Changes to a nanobody against a Campylobacterota phosphoesterase

The target was a phosphoesterase from Campylobacterota, or possibly one domain of it: MNIGVISDTHDRVDFTREAVEKLKSFDIEILIHAGDIGEKVCRYLDGLDIPVIAVFGNTDSAHLLECCSRVNLQKQPYYFTIKNTTFKLMHQPYYLTPDTDIVIYGHLHKFECQKAKALFLNPGEVCAREKPRIESALLELESKNVTYIYKDLENDTWMEERVCA

The starting nanobody, numbered sequentially and not by an antibody scheme: QVQLQESGGGLVQAGGSLRLSCAASAAIFRTHNLGWYRQAPGKERAAAAAAKLDGVLLAADSVKGRFTISRDNAKNTVYLQMNSLKPEDTAVYYCAAWTTTSPFELYWGQGTQVTVSS

All structures and binding outcomes here are predictions from modeled complexes, not measurements.

The first step changed the binder's Thr100 to Asn and Ser102 to Gly, both in CDR3. Thr100 had rested against target Arg70, and Ser102 against target Tyr78. The pair was expected to strengthen the complex, and this design became the parent. Asn100 stayed against Arg70, while the Gly102 backbone hydrogen-bonded to target Asn72 and Gln74, and binder Thr101 lost its backbone bond to Asn72. Glycine's flexibility may have let the loop settle against the target's strands, though neither change was tested alone.

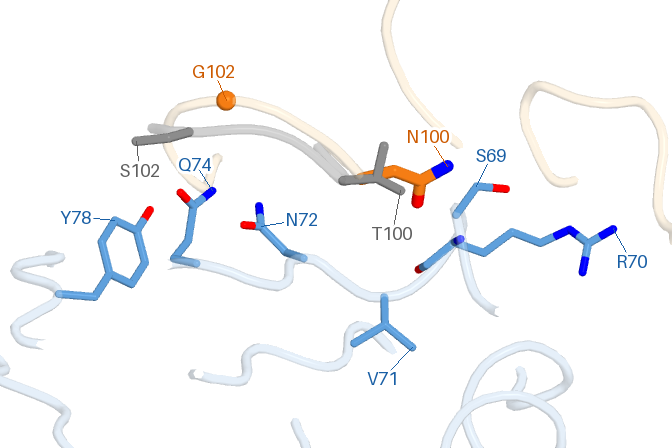
Thr100 to Asn and Ser102 to Gly, with old side chains gray, new ones orange, and target residues including Arg70, Asn72, Gln74 and Tyr78 blue. Here and below, any dashes link polar atoms that lie close in one sampled model; the text counts only contacts that most of the models share.

The second step changed Asp54 to Glu in CDR2, where the aspartate lay against target Arg70 and formed a salt bridge with it. Predicted affinity fell sharply, and the parent stood. Glu54 kept the salt bridge but lost the packing, suggesting that the extra methylene spoiled a close fit that charge alone could not replace.

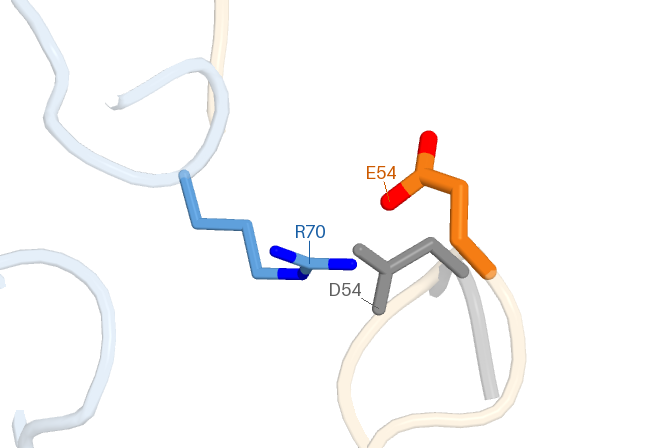
Asp54 to Glu, with target Arg70.

Next came Gly102 to Pro, at the CDR3 position whose backbone bonded to target Asn72 and Gln74. This was predicted to make a far poorer binder than the parent and was dropped. The nanobody adopted a different pose, with Pro102 only grazing target Phe80 and Thr81. Proline has no amide hydrogen and restricts the backbone, so it probably could not reproduce the glycine's arrangement.

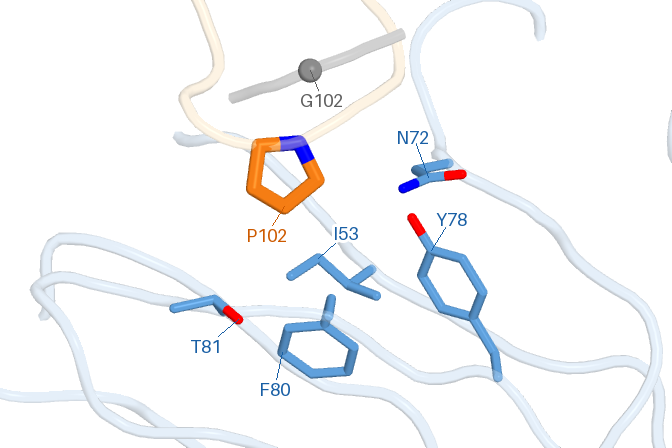
Gly102 to Pro, with the old binder laid onto the new pose near target Asn72, Tyr78, Phe80 and Thr81.

The fourth step combined Asp54 to Glu, at the salt bridge to target Arg70, with Thr101 to Ser, where the threonine only brushed target Asn72. Together they were expected to weaken the complex and were not kept. Glu54 scarcely reached Arg70, and Ser101 lightly touched target Asn72 and Gln74. New hydrogen bonds ran from the backbone of binder Leu53 to Arg70 and between the backbones of binder Asn100 and Asn72, while binder Glu44 approached the like-charged target Glu29. Those bonds apparently did not offset the lost salt bridge and possible repulsion.

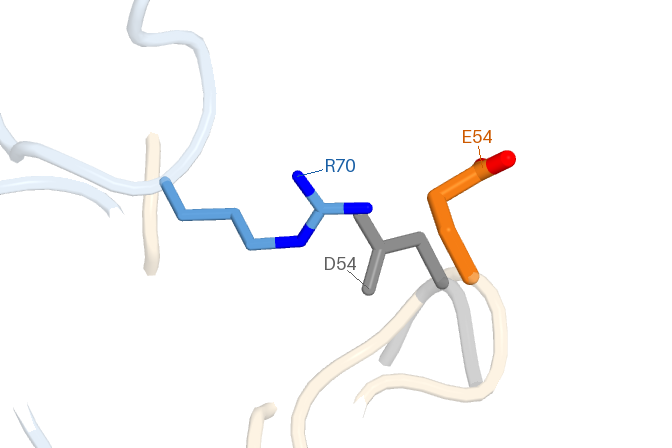
Asp54 to Glu, shown beside target Arg70.

The fifth step paired Asp54 to Glu with Gly102 to Pro, altering both the partner of target Arg70 and the backbone that bonded to target Asn72 and Gln74. Computed affinity was greatly reduced, so the parent remained. The variant could not be placed reliably on the target, leaving no contacts to interpret, but each change had already been costly alone.

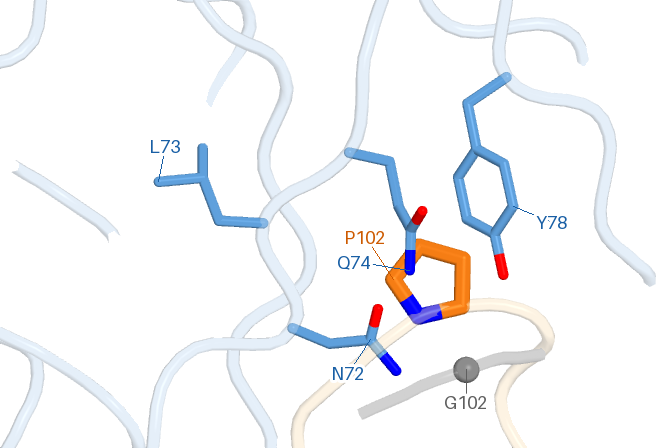
Gly102 to Pro, with the variant laid onto the parent's pose beside target Asn72, Leu73, Gln74 and Tyr78.

Thr101 to Ser was then tried with Gly102 to Pro, in the stretch of CDR3 facing target Asn72 and Gln74. Against the parent, the prediction was a much poorer binder, and it was set aside. No dependable pose emerged, and proline was the likelier cause given its effect on its own.

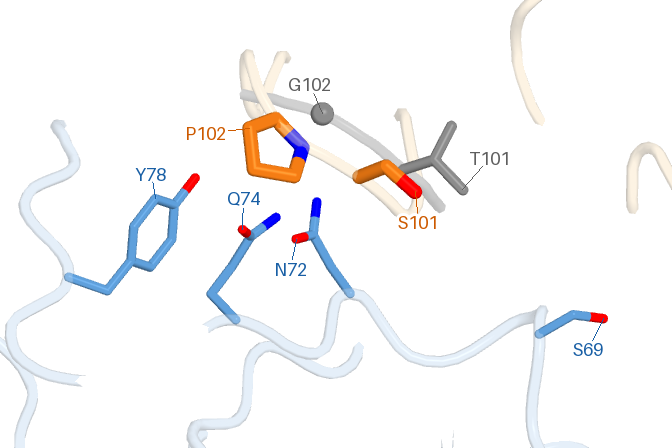
Thr101 to Ser and Gly102 to Pro, overlaid on the parent's pose near target Ser69, Asn72, Gln74 and Tyr78.

The seventh step changed Asn33 to Asp in CDR1, along with Gly102 to Pro. Asn33 had no consistent target contact, whereas Gly102 held its bonds to target Asn72 and Gln74. The pair was expected to weaken the complex severely and was discarded. The binding geometry was uncertain, again consistent with proline disrupting the loop.

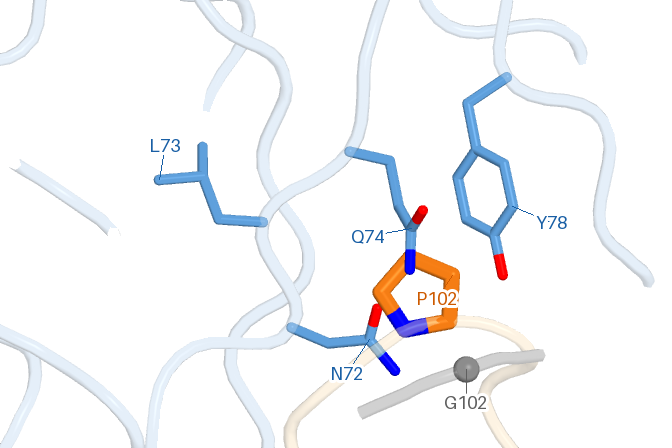
Gly102 to Pro, with the variant placed in the parent's pose by target Asn72, Leu73, Gln74 and Tyr78.

The eighth step put Asn33 to Asp together with Thr101 to Ser. Of the old residues, only Thr101 had even a light touch on the target, at Asn72. Predicted affinity improved, and this became the parent. Asp33 still had no lasting contact, and Ser101 merely skimmed target Asn72 and Gln74. The contacts did not explain the gain, and neither change could be credited separately.

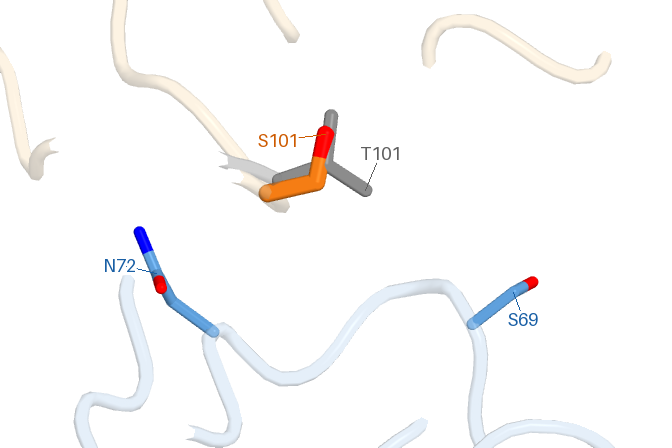
Thr101 to Ser, with target Ser69 and Asn72.

On this new parent, Asp54 to Glu was tried alone, with the aspartate still packed and paired with target Arg70. It was predicted to leave a far poorer binder, and Asp54 stayed. This time there was no trustworthy pose, but the result agreed with the earlier suggestion that side-chain length mattered here.

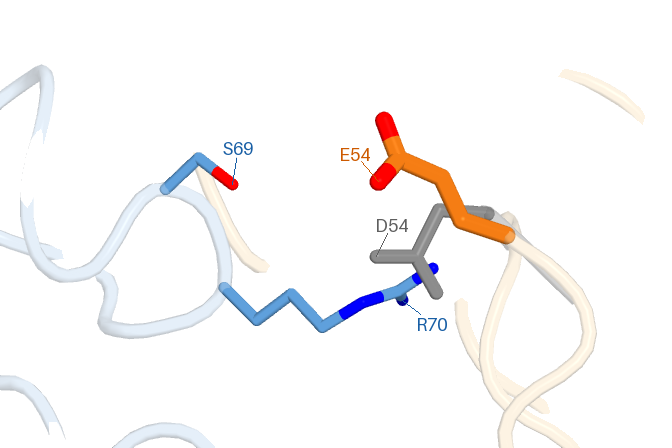
Asp54 to Glu, with target Ser69 and Arg70.

The tenth step changed Leu58 to Ile in CDR2, where the leucine leaned on target Asp49. The change was expected to strengthen the complex and was carried forward. Ile58 kept that contact and also met target Gly47. Branching nearer the backbone probably fitted the same hydrophobic bulk more snugly against this part of the target.

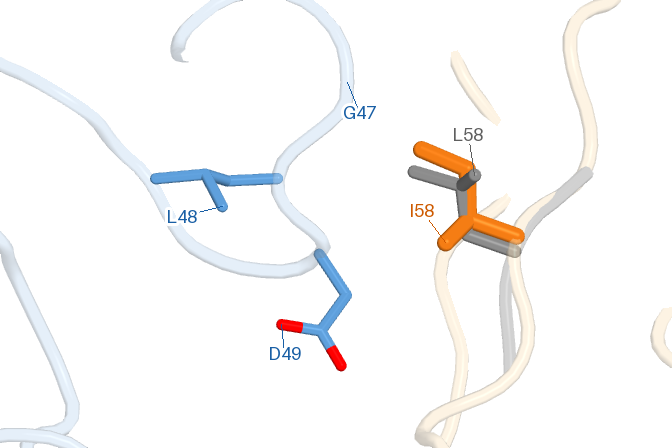
Leu58 to Ile, with target Gly47, Leu48 and Asp49.

Next were Val56 to Thr and Leu57 to Pro, also in CDR2. Val56 sat against target Arg70, while Leu57 had no regular target partner. Modeled affinity dropped steeply, and the parent was retained. Neither new residue held a target contact, and binder Gly102 lost its bond to target Asn72. A hydroxyl in place of a methyl may have disfavored the packing, or proline may have distorted the backbone; this step could not separate the two.

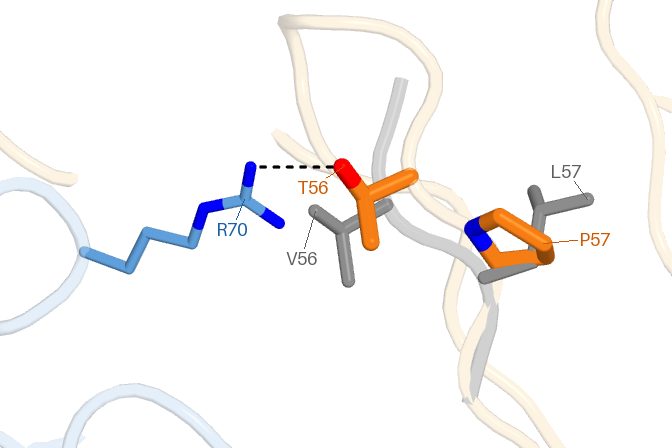
Val56 to Thr and Leu57 to Pro, with target Arg70.

The twelfth step applied Asp54 to Glu and Gly102 to Pro to the current parent, where the old residues still engaged target Arg70, Asn72 and Gln74. The variant was predicted to bind far more poorly and went no further. It had no reliable pose, so the intervening gains had apparently not made this pair tolerable.

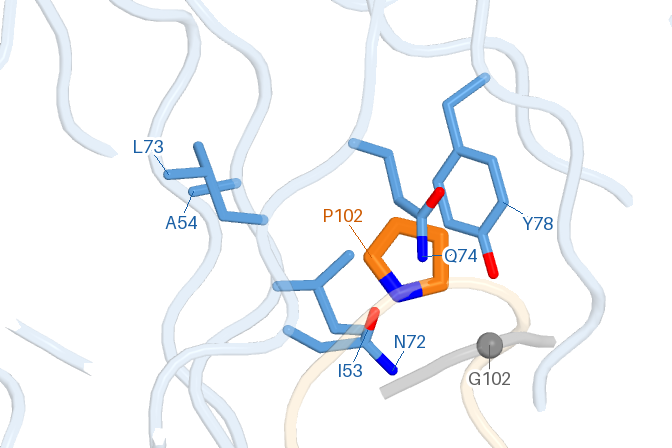
Gly102 to Pro, superposed on the parent's pose near target Ile53, Asn72, Gln74 and Tyr78.

Asp54 to Glu was then combined with Leu57 to Pro, replacing the salt-bridge partner of target Arg70 and a residue without a steady contact. The complex was expected to be much weaker, and neither change was kept. Glu54 made a backbone hydrogen bond to Arg70 in place of the salt bridge, Pro57 made no consistent contact, and binder Val56 came away from Arg70. Since position 56 lost this contact in both Pro57 variants, proline may have displaced its neighbor.

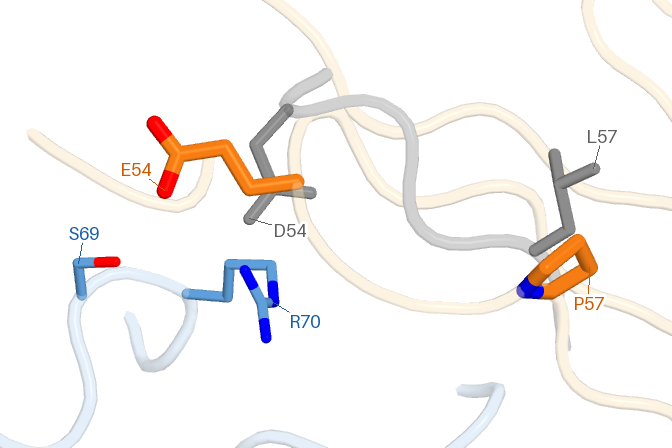
Asp54 to Glu and Leu57 to Pro, with target Ser69 and Arg70.

The fourteenth step changed Asp54 to Met and, in CDR3, Thr99 to Gly. Asp54 paired with target Arg70, and in this parent the Thr99 backbone hydrogen-bonded to target Asn72. Predicted affinity was far lower, and the parent stood. No clear pose was found. Methionine cannot form a salt bridge and glycine may have loosened CDR3, so either could have contributed.

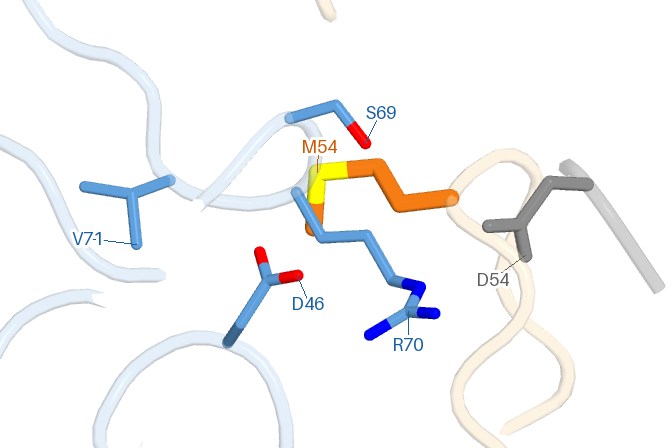
Asp54 to Met, laid onto the parent's pose near target Asp46, Ser69, Arg70 and Val71.

Then came Ile58 to Asn and Leu106 to Glu. Ile58 covered target Gly47 and Asp49, while Leu106, in CDR3, lay on target Ile30. The result was predicted to be a much poorer binder than the parent and was dropped. Its placement was unresolved, but both changes put polar groups where hydrophobic ones had packed, plausibly costing hydration with little in return.

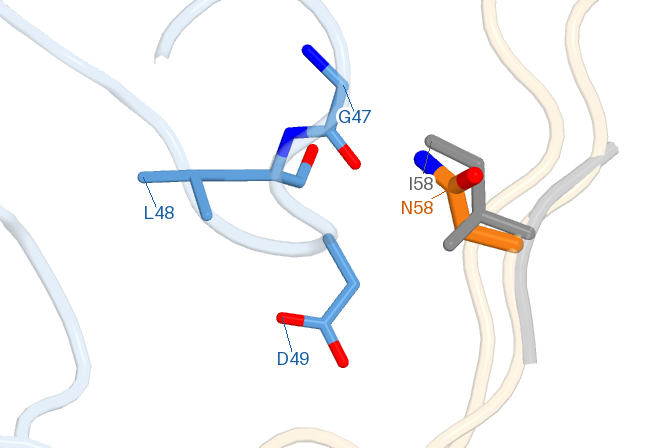
Ile58 to Asn, laid onto the parent's pose beside target Gly47, Leu48 and Asp49.

The sixteenth step changed Trp98 to Met and Phe104 to Tyr in CDR3. Trp98 rested on target Ile50 and Pro51, while Phe104 nestled among target Ile30, Pro51 and Ile53 and made a backbone hydrogen bond to target Tyr78. The pair was expected to weaken the complex greatly and was not kept. With no convincing pose, the cause remained open: methionine may have covered too little surface, or the tyrosine hydroxyl may have fitted badly among nonpolar residues.

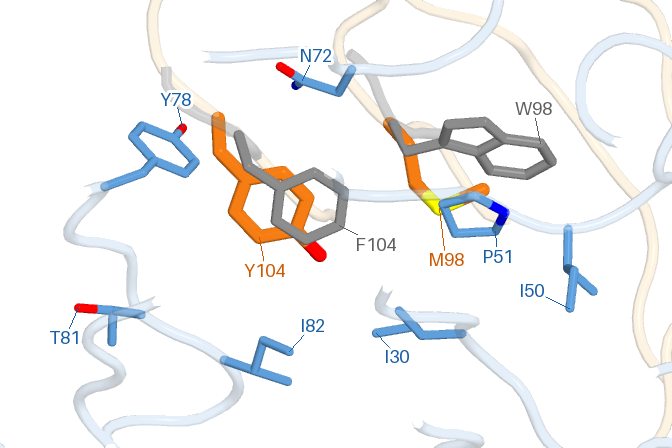
Trp98 to Met and Phe104 to Tyr, laid onto the parent's pose near target Ile30, Ile50, Pro51 and Tyr78.

The best design overall was the parent from the tenth step: QVQLQESGGGLVQAGGSLRLSCAASAAIFRTHDLGWYRQAPGKERAAAAAAKLDGVLIAADSVKGRFTISRDNAKNTVYLQMNSLKPEDTAVYYCAAWTNSGPFELYWGQGTQVTVSS

It carried Asn33 to Asp, Leu58 to Ile, Thr100 to Asn, Thr101 to Ser and Ser102 to Gly. Its interface was modeled with confidence, and it was predicted to bind far better than the starting nanobody.

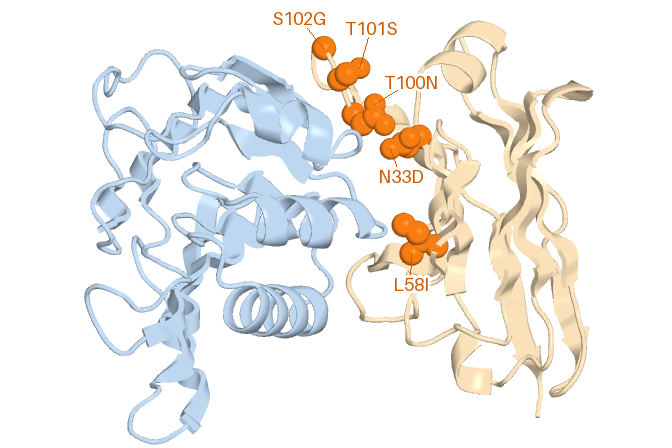
The whole final complex, with the target pale blue, the binder pale orange and side chains that differ from the start as orange spheres.

For this target, the predictions favor a binder that surrounds target Arg70 with Lys52, Asp54, Val56 and Asn100, with a short acidic side chain at 54. They favor a beta-branched hydrophobic residue at 58 against target Gly47 and Asp49, and a CDR3 backbone that bonds to target Asn72 through Thr99 and to Asn72 and Gln74 through a flexible Gly102. Asn100 with Gly102, and Asp33 with Ser101, were favored as pairs. The target's nonpolar patch of Ile30, Ile50, Pro51 and Ile53 appears to want aromatic residues at 98 and 104 and an aliphatic one at 106, although these were only changed in combinations. Framework Tyr37, Arg45 and Trp108 also meet target Glu29 in the model, but were never varied.

The predictions most clearly disfavor Glu at binder position 54 and Pro at 102, each costly alone and in every combination tried. On evidence from paired changes only, they also argue against Pro at 57, Gly at 99, Met at 54 or 98, and added polarity at 56, 58, 104 or 106.